Designing a minibinder against a bacterial DNA methyltransferase repair protein

An arginine juts from a helix of the target, bacterial methylated-DNA--protein-cysteine methyltransferase, amid lysines, alanines and a leucine. Another stretch of the site presents asparagine, proline, histidine and glutamate. The binder, 85 residues long, lays two helices across both patches. Every structure and binding effect described here is computed, not measured.

Target sequence: MNYYTIMESPIDPLLLTSDGEHLTGLYMDVHNYLPHMKETWVHDPSRFTETISQLKAYFAKELYQFDLPLKATGTAFQEKVWQLLTTISYGETVSYKSIAERIQSPKAVRAVGLANGKNPISIIIPCHRVIGANGKLVGYGGGLPRKQWLLAHETKQSELPGL

Starting binder sequence: MSLKEKVEKLEVYIRRYRDSADFLAEQIEQFKKDVEYAINEGDDDDVIDLKYILEAFENELGQMEKILNFIIETFNEVKEAVKEL

Structure prediction before any mutation:
Amino acid sequence: MNYYTIMESPIDPLLLTSDGEHLTGLYMDVHNYLPHMKETWVHDPSRFTETISQLKAYFAKELYQFDLPLKATGTAFQEKVWQLLTTISYGETVSYKSIAERIQSPKAVRAVGLANGKNPISIIIPCHRVIGANGKLVGYGGGLPRKQWLLAHETKQSELPGL
Amino acid sequence: MSLKEKVEKLEVYIRRYRDSADFLAEQIEQFKKDVEYAINEGDDDDVIDLKYILEAFENELGQMEKILNFIIETFNEVKEAVKEL
């Protein structure tokens, strides 16, 4: 059975999806999915209580690592990339090239970029922490402004040094 | 579901289909360069990268096929609803 809910966030409404046991999606472009889901999926916020709690804590700068049962489905290569993304710490960034090297496919930089852009569980699988020279997002990710917001959120730039 | 809601659903599916096609169009331009490099200068690792890219394209085409079926189904629902006016 497929479940969904929508929560408010500082960057936009977030669409959350689940199979009943695992979080399967987090999307920022709710309008592209909601008409279909209203017809065929079950709206059940109660299945997302822990997910929502952790996301609220993340946006409040009180949580730095998500601990949720995730199921991100794709090709074997995509899933390998997404799993590696979860190892990038809060406030850190890595390059697409570094990811390609870490999965032992050092020339697969472009395929890594495509996989990063197809991440089905945005924010929680931190595709925003992977950067390139132009900051380009591939596929249906949250877009450059949302990526920039998330990166700024994870830094301590609001704590300016005193004189 | 009202006729207005059916039309709105149809609009969403068409927009999603278009977005996927635009994605593939953008990626094909770079893929042509990737293929040229792999043929002329590349090694086995460059061929492996092409295969991963093709898997991503195949997955996107599969999603587009599903969306197209939703478009056709929804279009037929709109046709029936208009007949009942």
């Amino acid at each position: 059975m497929n479940y969904y809910t929508i929560m408010e966030s500082p960057i936009d409404p977030l669409l959350l999806t689940s199979d009943g046991e695992h979080l399967t999606g987090l999307y920022m472009d709710v309008h592209n999915y909601l008409p279909h889901m209203k017809e065929t999926w079950v709206h059940d916020p109660s299945r997302f209580t822990e997910t929502i709690s952790q996301l609220k804590a993340y946006f409040a700068k009180e949580l730095y690592q998500f601990d949720l049962p995730l199921k991100a489905t794709g090709t074997a290569f995509q899933e390998k990339v997404w799993q590696l993304l979860t190892t990038i710490s809060y406030g850190e960034t890595v390059s697409y090239k570094s990811i390609a090297e870490r999965i032992q496919s050092p020339k697969a930089v472009r395929a890594v970029g495509l996989a990063n852009g197809k991440n089905p569980i945005s924010i929680i699988i931190p595709c925003h922490r992977v950067i390139g020279a132009n900051g380009k997002l591939v596929g249906y990710g949250g877009g450059l402004p949302r990526k920039q917001w998330l990166l700024a959120h994870e830094t301590k730039q609001s704590e300016l040094p005193g004189l | 579901m009202s006729l207005k809601e059916k039309v709105e659903k149809l609009e969403v599916y068409i927009r999603r289909y278009r977005d996927s096609a635009d994605f593939l169009a953008e990626q094909i331009e770079q893929f042509k360069k990737d293929v040229e490099y792999a043929i002329n200068e590349g090694d086995d690792d460059d061929v492996i990268d092409l295969k991963y890219i093709l898997e991503a394209f195949e997955n996107e085409l599969g999603q587009m096929e599903k969306i197209l079926n939703f478009i056709i189904e929804t279009f037929n629902e709109v046709k029936e609803a208009v007949k009942e006016l």

Each round mutates the parent sequence, meaning the best binder so far. Residues belong to the binder unless marked as the target's.

Round 1. Problem: Arg15 hydrogen-bonds to target Asn32, Ser20 has no stable partner, and Asp46 salt-bridges target Lys107. If R15W, S20R and D46I were the only differences from the parent sequence, would binding remain the same? Solution: No, predicted binding would fall sharply. The variant cannot be placed reliably; losing two polar contacts may be why.

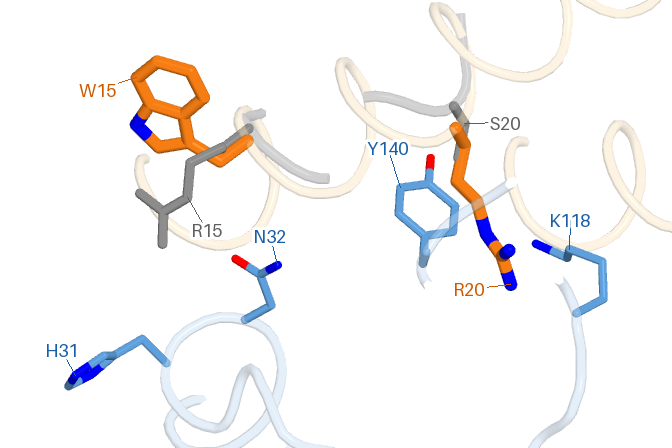
R15W and S20R overlaid on the earlier pose near target Asn32 and Lys118, with old side chains gray, new ones orange and target residues blue. Only one of the repeated predictions is pictured each time, with dashes for its possible hydrogen bonds; the text follows the consensus of the predictions, so the two can differ.

Round 2. Problem: Asp19 grazes target Asn32, Glu55 target Thr75 and Phe77, and Asn59 target Gln78. With a budget only for improvements, does the D19V, E55V, N59T variant qualify? Solution: It doesn't; predicted binding drops steeply. No dependable complex emerges, and such faint original contacts do not explain the loss.

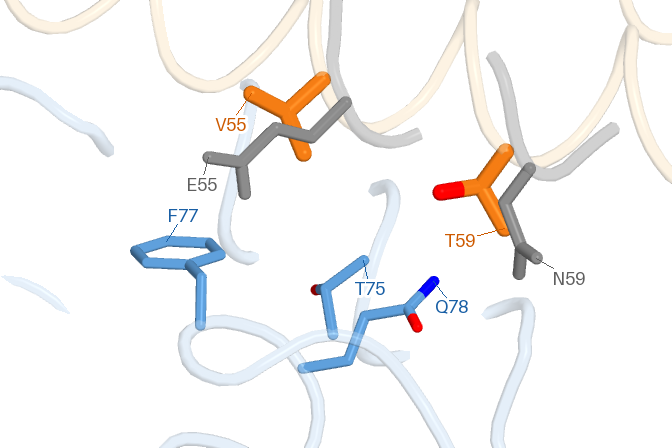
E55V and N59T beside target Thr75, Phe77 and Gln78.

Round 3. Problem: On the first helix, Lys9 touches target Pro35 and pairs with target Glu39, while Phe23 rests against target Leu114. What do K9F and F23I do to binding? Solution: They weaken predicted binding. The docking becomes uncertain, perhaps because phenylalanine cannot form the salt bridge, though either mutation could be responsible.

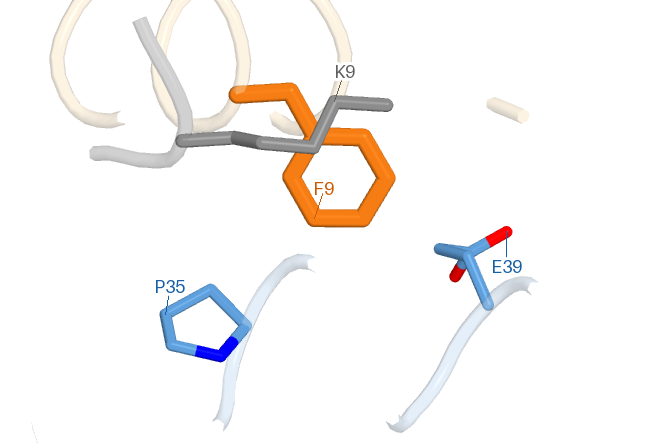
K9F beside target Pro35 and Glu39.

Round 4. Problem: Tyr13 hydrogen-bonds to target His36, Tyr52 nestles among target Phe77, Ala108 and Ala111, and Glu60 pairs with target Lys118. Are Y13K, Y52I and E60A likely to reinforce the interaction? Solution: No, they are predicted to undermine it severely. No clear arrangement remains, plausibly because two aromatic contacts and a salt bridge go at once.

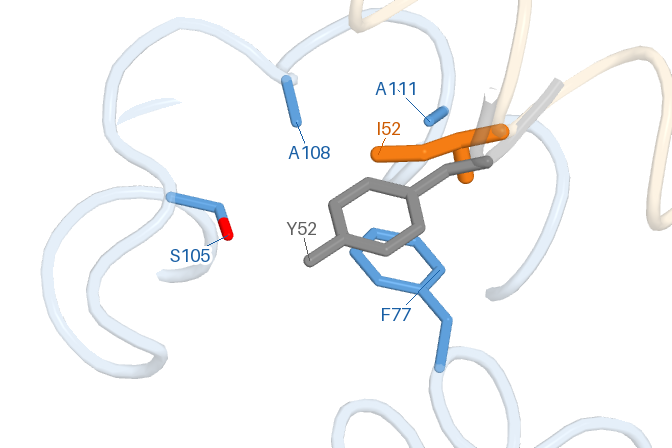
Y52I beside target Phe77, Ala108 and Ala111.

Round 5. Problem: Asp19, on the first helix, only brushes target Asn32. Does D19N leave binding intact? Solution: Yes, predicted binding is essentially untouched, and the parent sequence stays. Asparagine makes the same glancing contact, so the negative charge here appears dispensable.

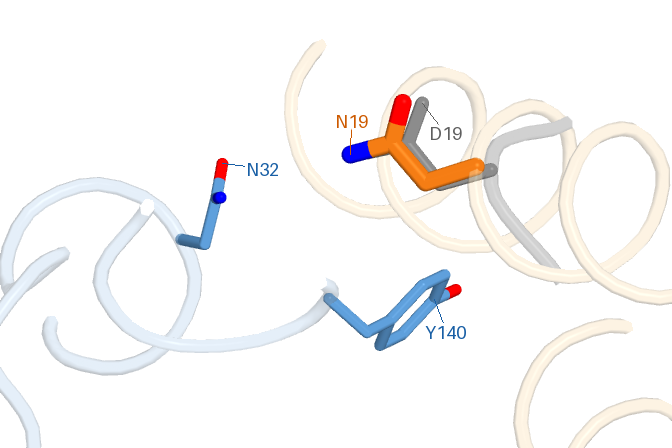
D19N beside target Asn32 and Tyr140.

Round 6. Problem: Phe31, on the first helix, scarcely reaches target Arg110. Would the F31E variant bind better or worse than the parent sequence? Solution: Far worse, by prediction, with no trustworthy placement. That slight contact cannot explain it; the ring may instead support the binder's own helical packing.

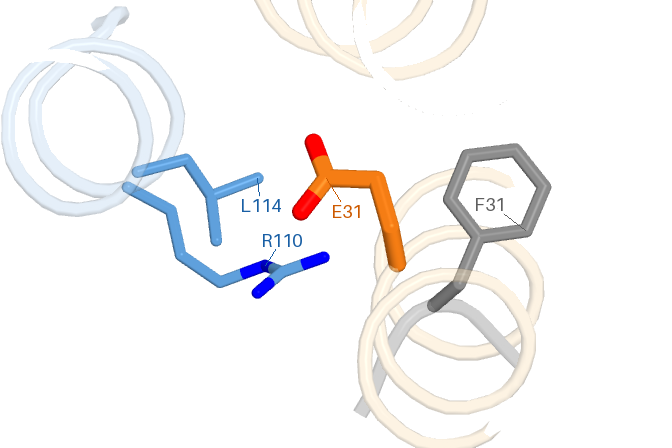
F31E overlaid on the earlier pose near target Arg110 and Leu114.

Round 7. Problem: Val12 sits against target Asn32 and Pro35. If V12R were the only difference, would binding remain the same? Solution: No, it would be expected to decrease. The binder's position becomes doubtful, suggesting that a long, charged side chain suits the proline's nonpolar ring poorly.

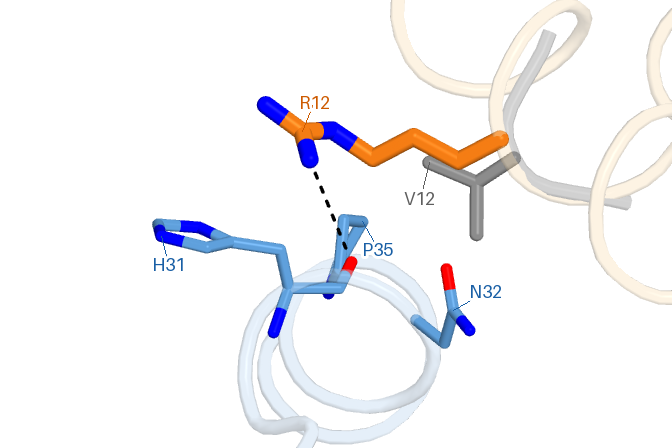
V12R beside target His31, Asn32 and Pro35.

Round 8. Problem: Asp49, on the second helix, lies against target Lys107 and Ala108. If only improvements are affordable, does D49N qualify? Solution: It qualifies; predicted binding rises, and D49N joins the parent sequence. Asn49 keeps both contacts, and Asp46 now also presses against target Lys107. A neutral amide may be easier to bury here than a carboxylate.

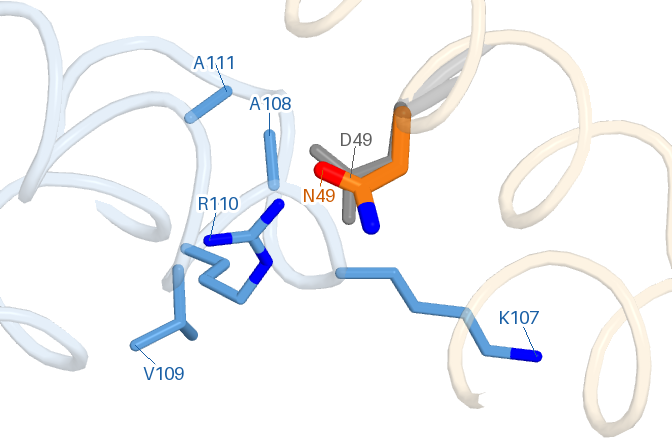
D49N beside target Lys107, Ala108 and Ala111.

Round 9. Problem: Arg15 hydrogen-bonds from the first helix to target Asn32. What does R15W alone do to binding? Solution: It weakens modelled binding. Tryptophan finds no lasting partner, so the hydrogen bond apparently goes uncompensated, which may also account for part of round 1.

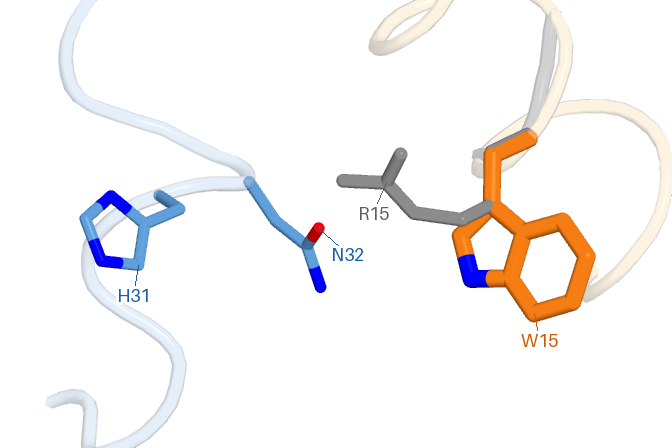
R15W beside target His31 and Asn32.

Round 10. Problem: Asp34 salt-bridges target Arg110, and Tyr52 contacts target Phe77, Ala108 and Ala111. Are D34E and Y52W likely to reinforce the interaction? Solution: No, the prediction has it undermined. Glu34 keeps the bridge, but Trp52 trades target Ala111 for target Ser105, and Asn49 slips off target Lys107. The larger ring may fit poorly, although neither mutation is tested alone.

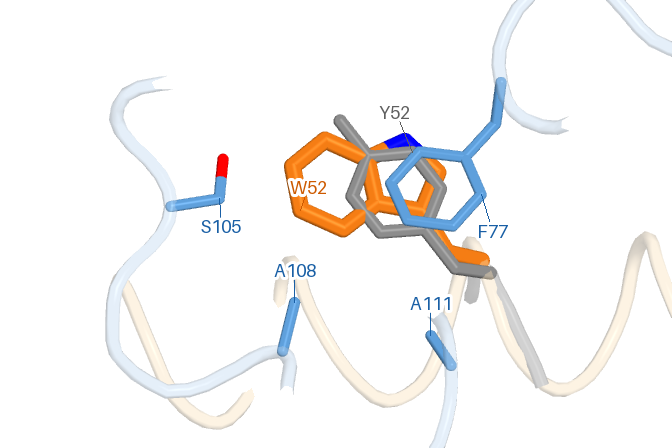
Y52W beside target Phe77, Ser105, Ala108 and Ala111.

Round 11. Problem: Lys9 pairs with target Glu39, Phe31 skims target Arg110, and Tyr52 covers the patch around target Phe77. Do K9M, F31G and Y52A leave binding intact? Solution: No, they greatly impair predicted binding, leaving no credible complex. Losing a charge and two rings could contribute, as could glycine's tendency to loosen helices.

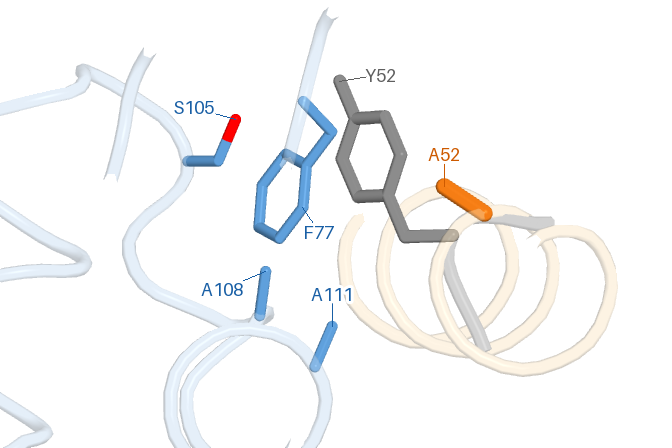
Y52A overlaid on the earlier pose near target Phe77, Ala108 and Ala111.

Round 12. Problem: Phe23 touches target Leu114, Gln30 leans on target Arg110, and Asn59 just reaches target Gln78. Would the F23W, Q30K, N59W variant bind better or worse than the parent sequence? Solution: Better, as computed, and all three mutations carry forward. Trp23 meets target Lys118, Lys30 stays against target Arg110, and Trp59 covers target Thr73, Gly74 and Thr75. Asn49 gains a hydrogen bond to the backbone of target Ala111. The broad indole rings probably bury more surface, but this round cannot apportion credit.

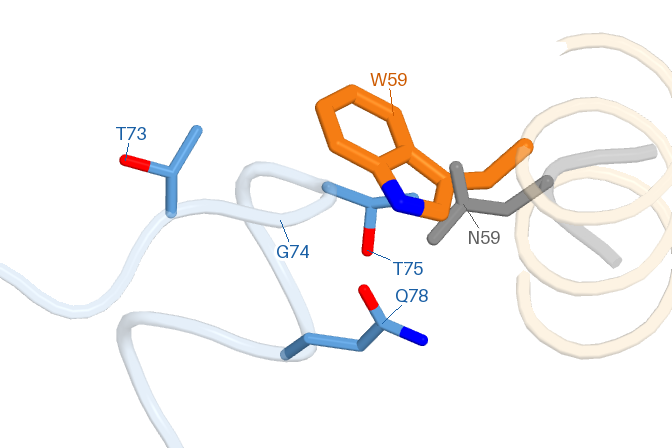
N59W beside target Thr73, Gly74, Thr75 and Gln78.

Round 13. Problem: Met1, at the chain's start, touches target Glu39, and Tyr52 lies on target Phe77, Ala108 and Ala111. With M1H and Y52M as the only differences, would binding remain the same? Solution: No, predicted binding would plunge. The geometry is unresolved. Every Tyr52 replacement tried fares worse, suggesting that its ring suits this patch, although other mutations always accompany the change.

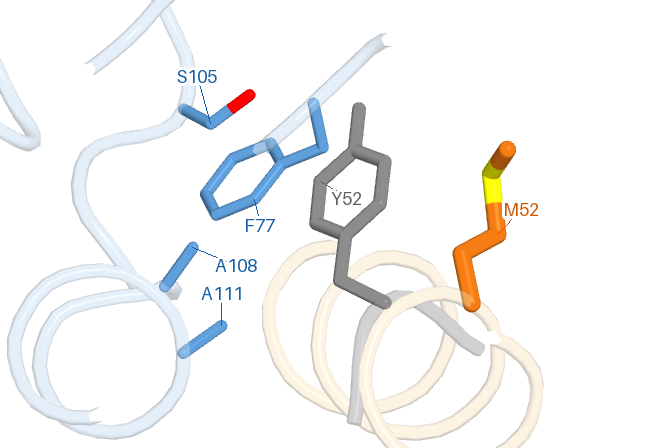
Y52M overlaid on the earlier pose near target Phe77, Ala108 and Ala111.

Round 14. Problem: Lys9 salt-bridges target Glu39, and Lys30 lies along target Arg110. On a budget reserved for improvements, does K9R with K30R qualify? Solution: It qualifies; computed binding goes up, and both mutations are kept. Arg9 retains the bridge and adds target Pro35, while Glu77 no longer sits close to the like-charged target Glu39. Arg30 still touches target Arg110 despite their shared charge. Arginine's flat end may pack better at either position.

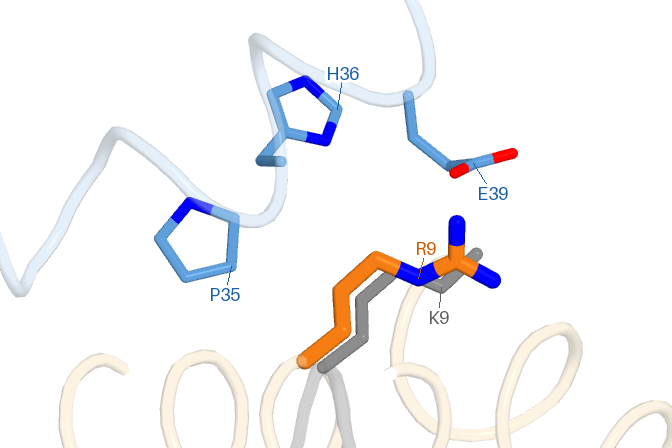
K9R beside target Pro35, His36 and Glu39.

Round 15. Problem: Arg9 contacts target Pro35 and Glu39, Val12 target Asn32 and Pro35, and Asp46 target Lys107. What do R9K, V12F and D46A do to binding? Solution: Nothing notable; predicted binding holds steady, and the parent sequence stands. Lys9 lets go of target Pro35 and Ala46 forfeits a salt bridge, but Phe12 adds target His36 and Glu41 pairs with target Lys107. Gains and losses may cancel.

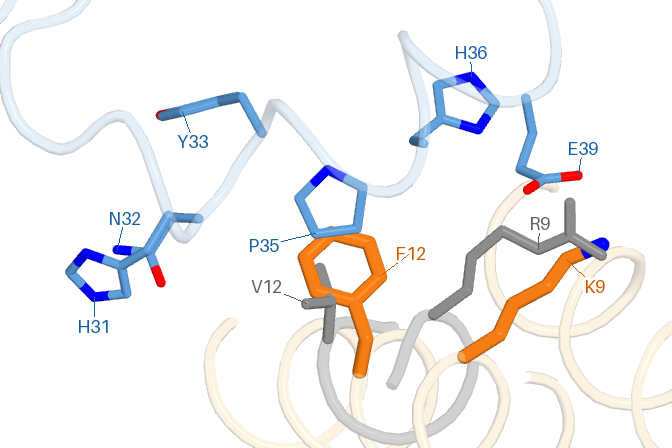
V12F and R9K beside target Asn32, Pro35, His36 and Glu39.

Round 16. Problem: Met1 rests against target Glu39. Is M1W likely to reinforce the interaction? Solution: No, it is predicted to undermine it badly. Trp1 finds no stable partner and the binder shifts. Phe57 reaches target Leu114, but Arg9 loses its packing against target Pro35 and Glu39, and Val12 leaves target Asn32. The shift is the likelier cause, since Met1's contact also disappears in round 15 without net cost.

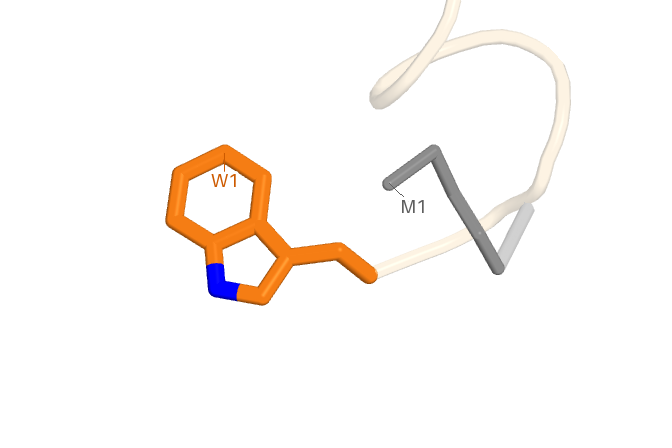
M1W, with the old binder overlaid on the new pose.

Round 17. Problem: Trp59, on the second helix, covers the target loop from Thr73 to Thr75. Does W59Q leave binding intact? Solution: No, it impairs predicted binding. Gln59 hydrogen-bonds to target Gln78 but leaves the loop, and Gln27 loses target Leu114. A polar link apparently cannot replace the ring's broad contact.

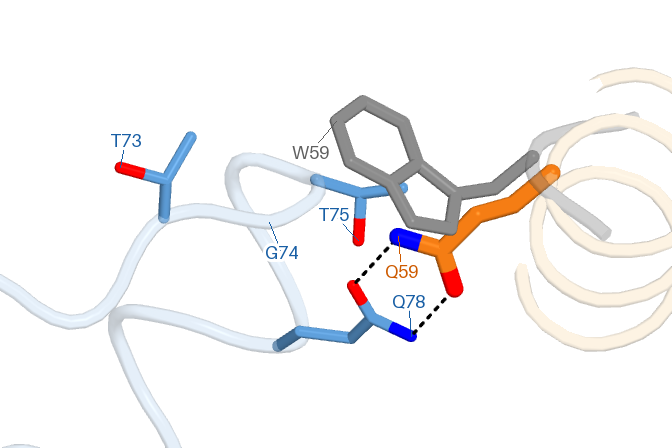
W59Q beside target Thr73, Gly74, Thr75 and Gln78.

The best design is the round 14 variant, which carries K9R, F23W, Q30R, D49N and N59W relative to the start and is predicted to bind far better.

Final binder sequence: MSLKEKVERLEVYIRRYRDSADWLAEQIERFKKDVEYAINEGDDDDVINLKYILEAFEWELGQMEKILNFIIETFNEVKEAVKEL

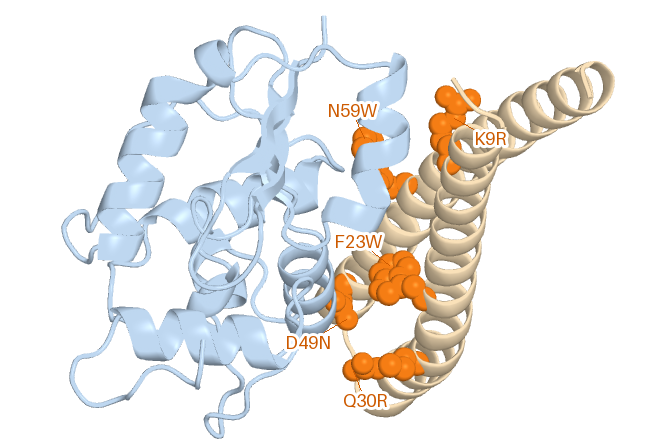
The final complex, with the target pale blue, the binder pale orange and side chains differing from the start as orange spheres.

The predictions favor a binder that holds both patches. Facing target Asn32 through Glu39, they favor a positive residue at 9, a nonpolar one at 12 and a hydrogen-bonding arginine at 15, with Tyr13 retained against target His36. On the second helix, they favor a neutral amide at 49, tryptophan at 59 over the target loop, and probably tyrosine at 52. The best model also pairs Asp34 with target Arg110, Asp43 and Asp46 with target Lys107, and Glu60 with target Lys118, though none of these is tested alone, nor is Trp23 or Arg30.

The predictions disfavor tryptophan at 1 or 15, arginine at 12, glutamine at 59 and glutamate at 31, where the original phenylalanine seems to matter despite hardly meeting the target.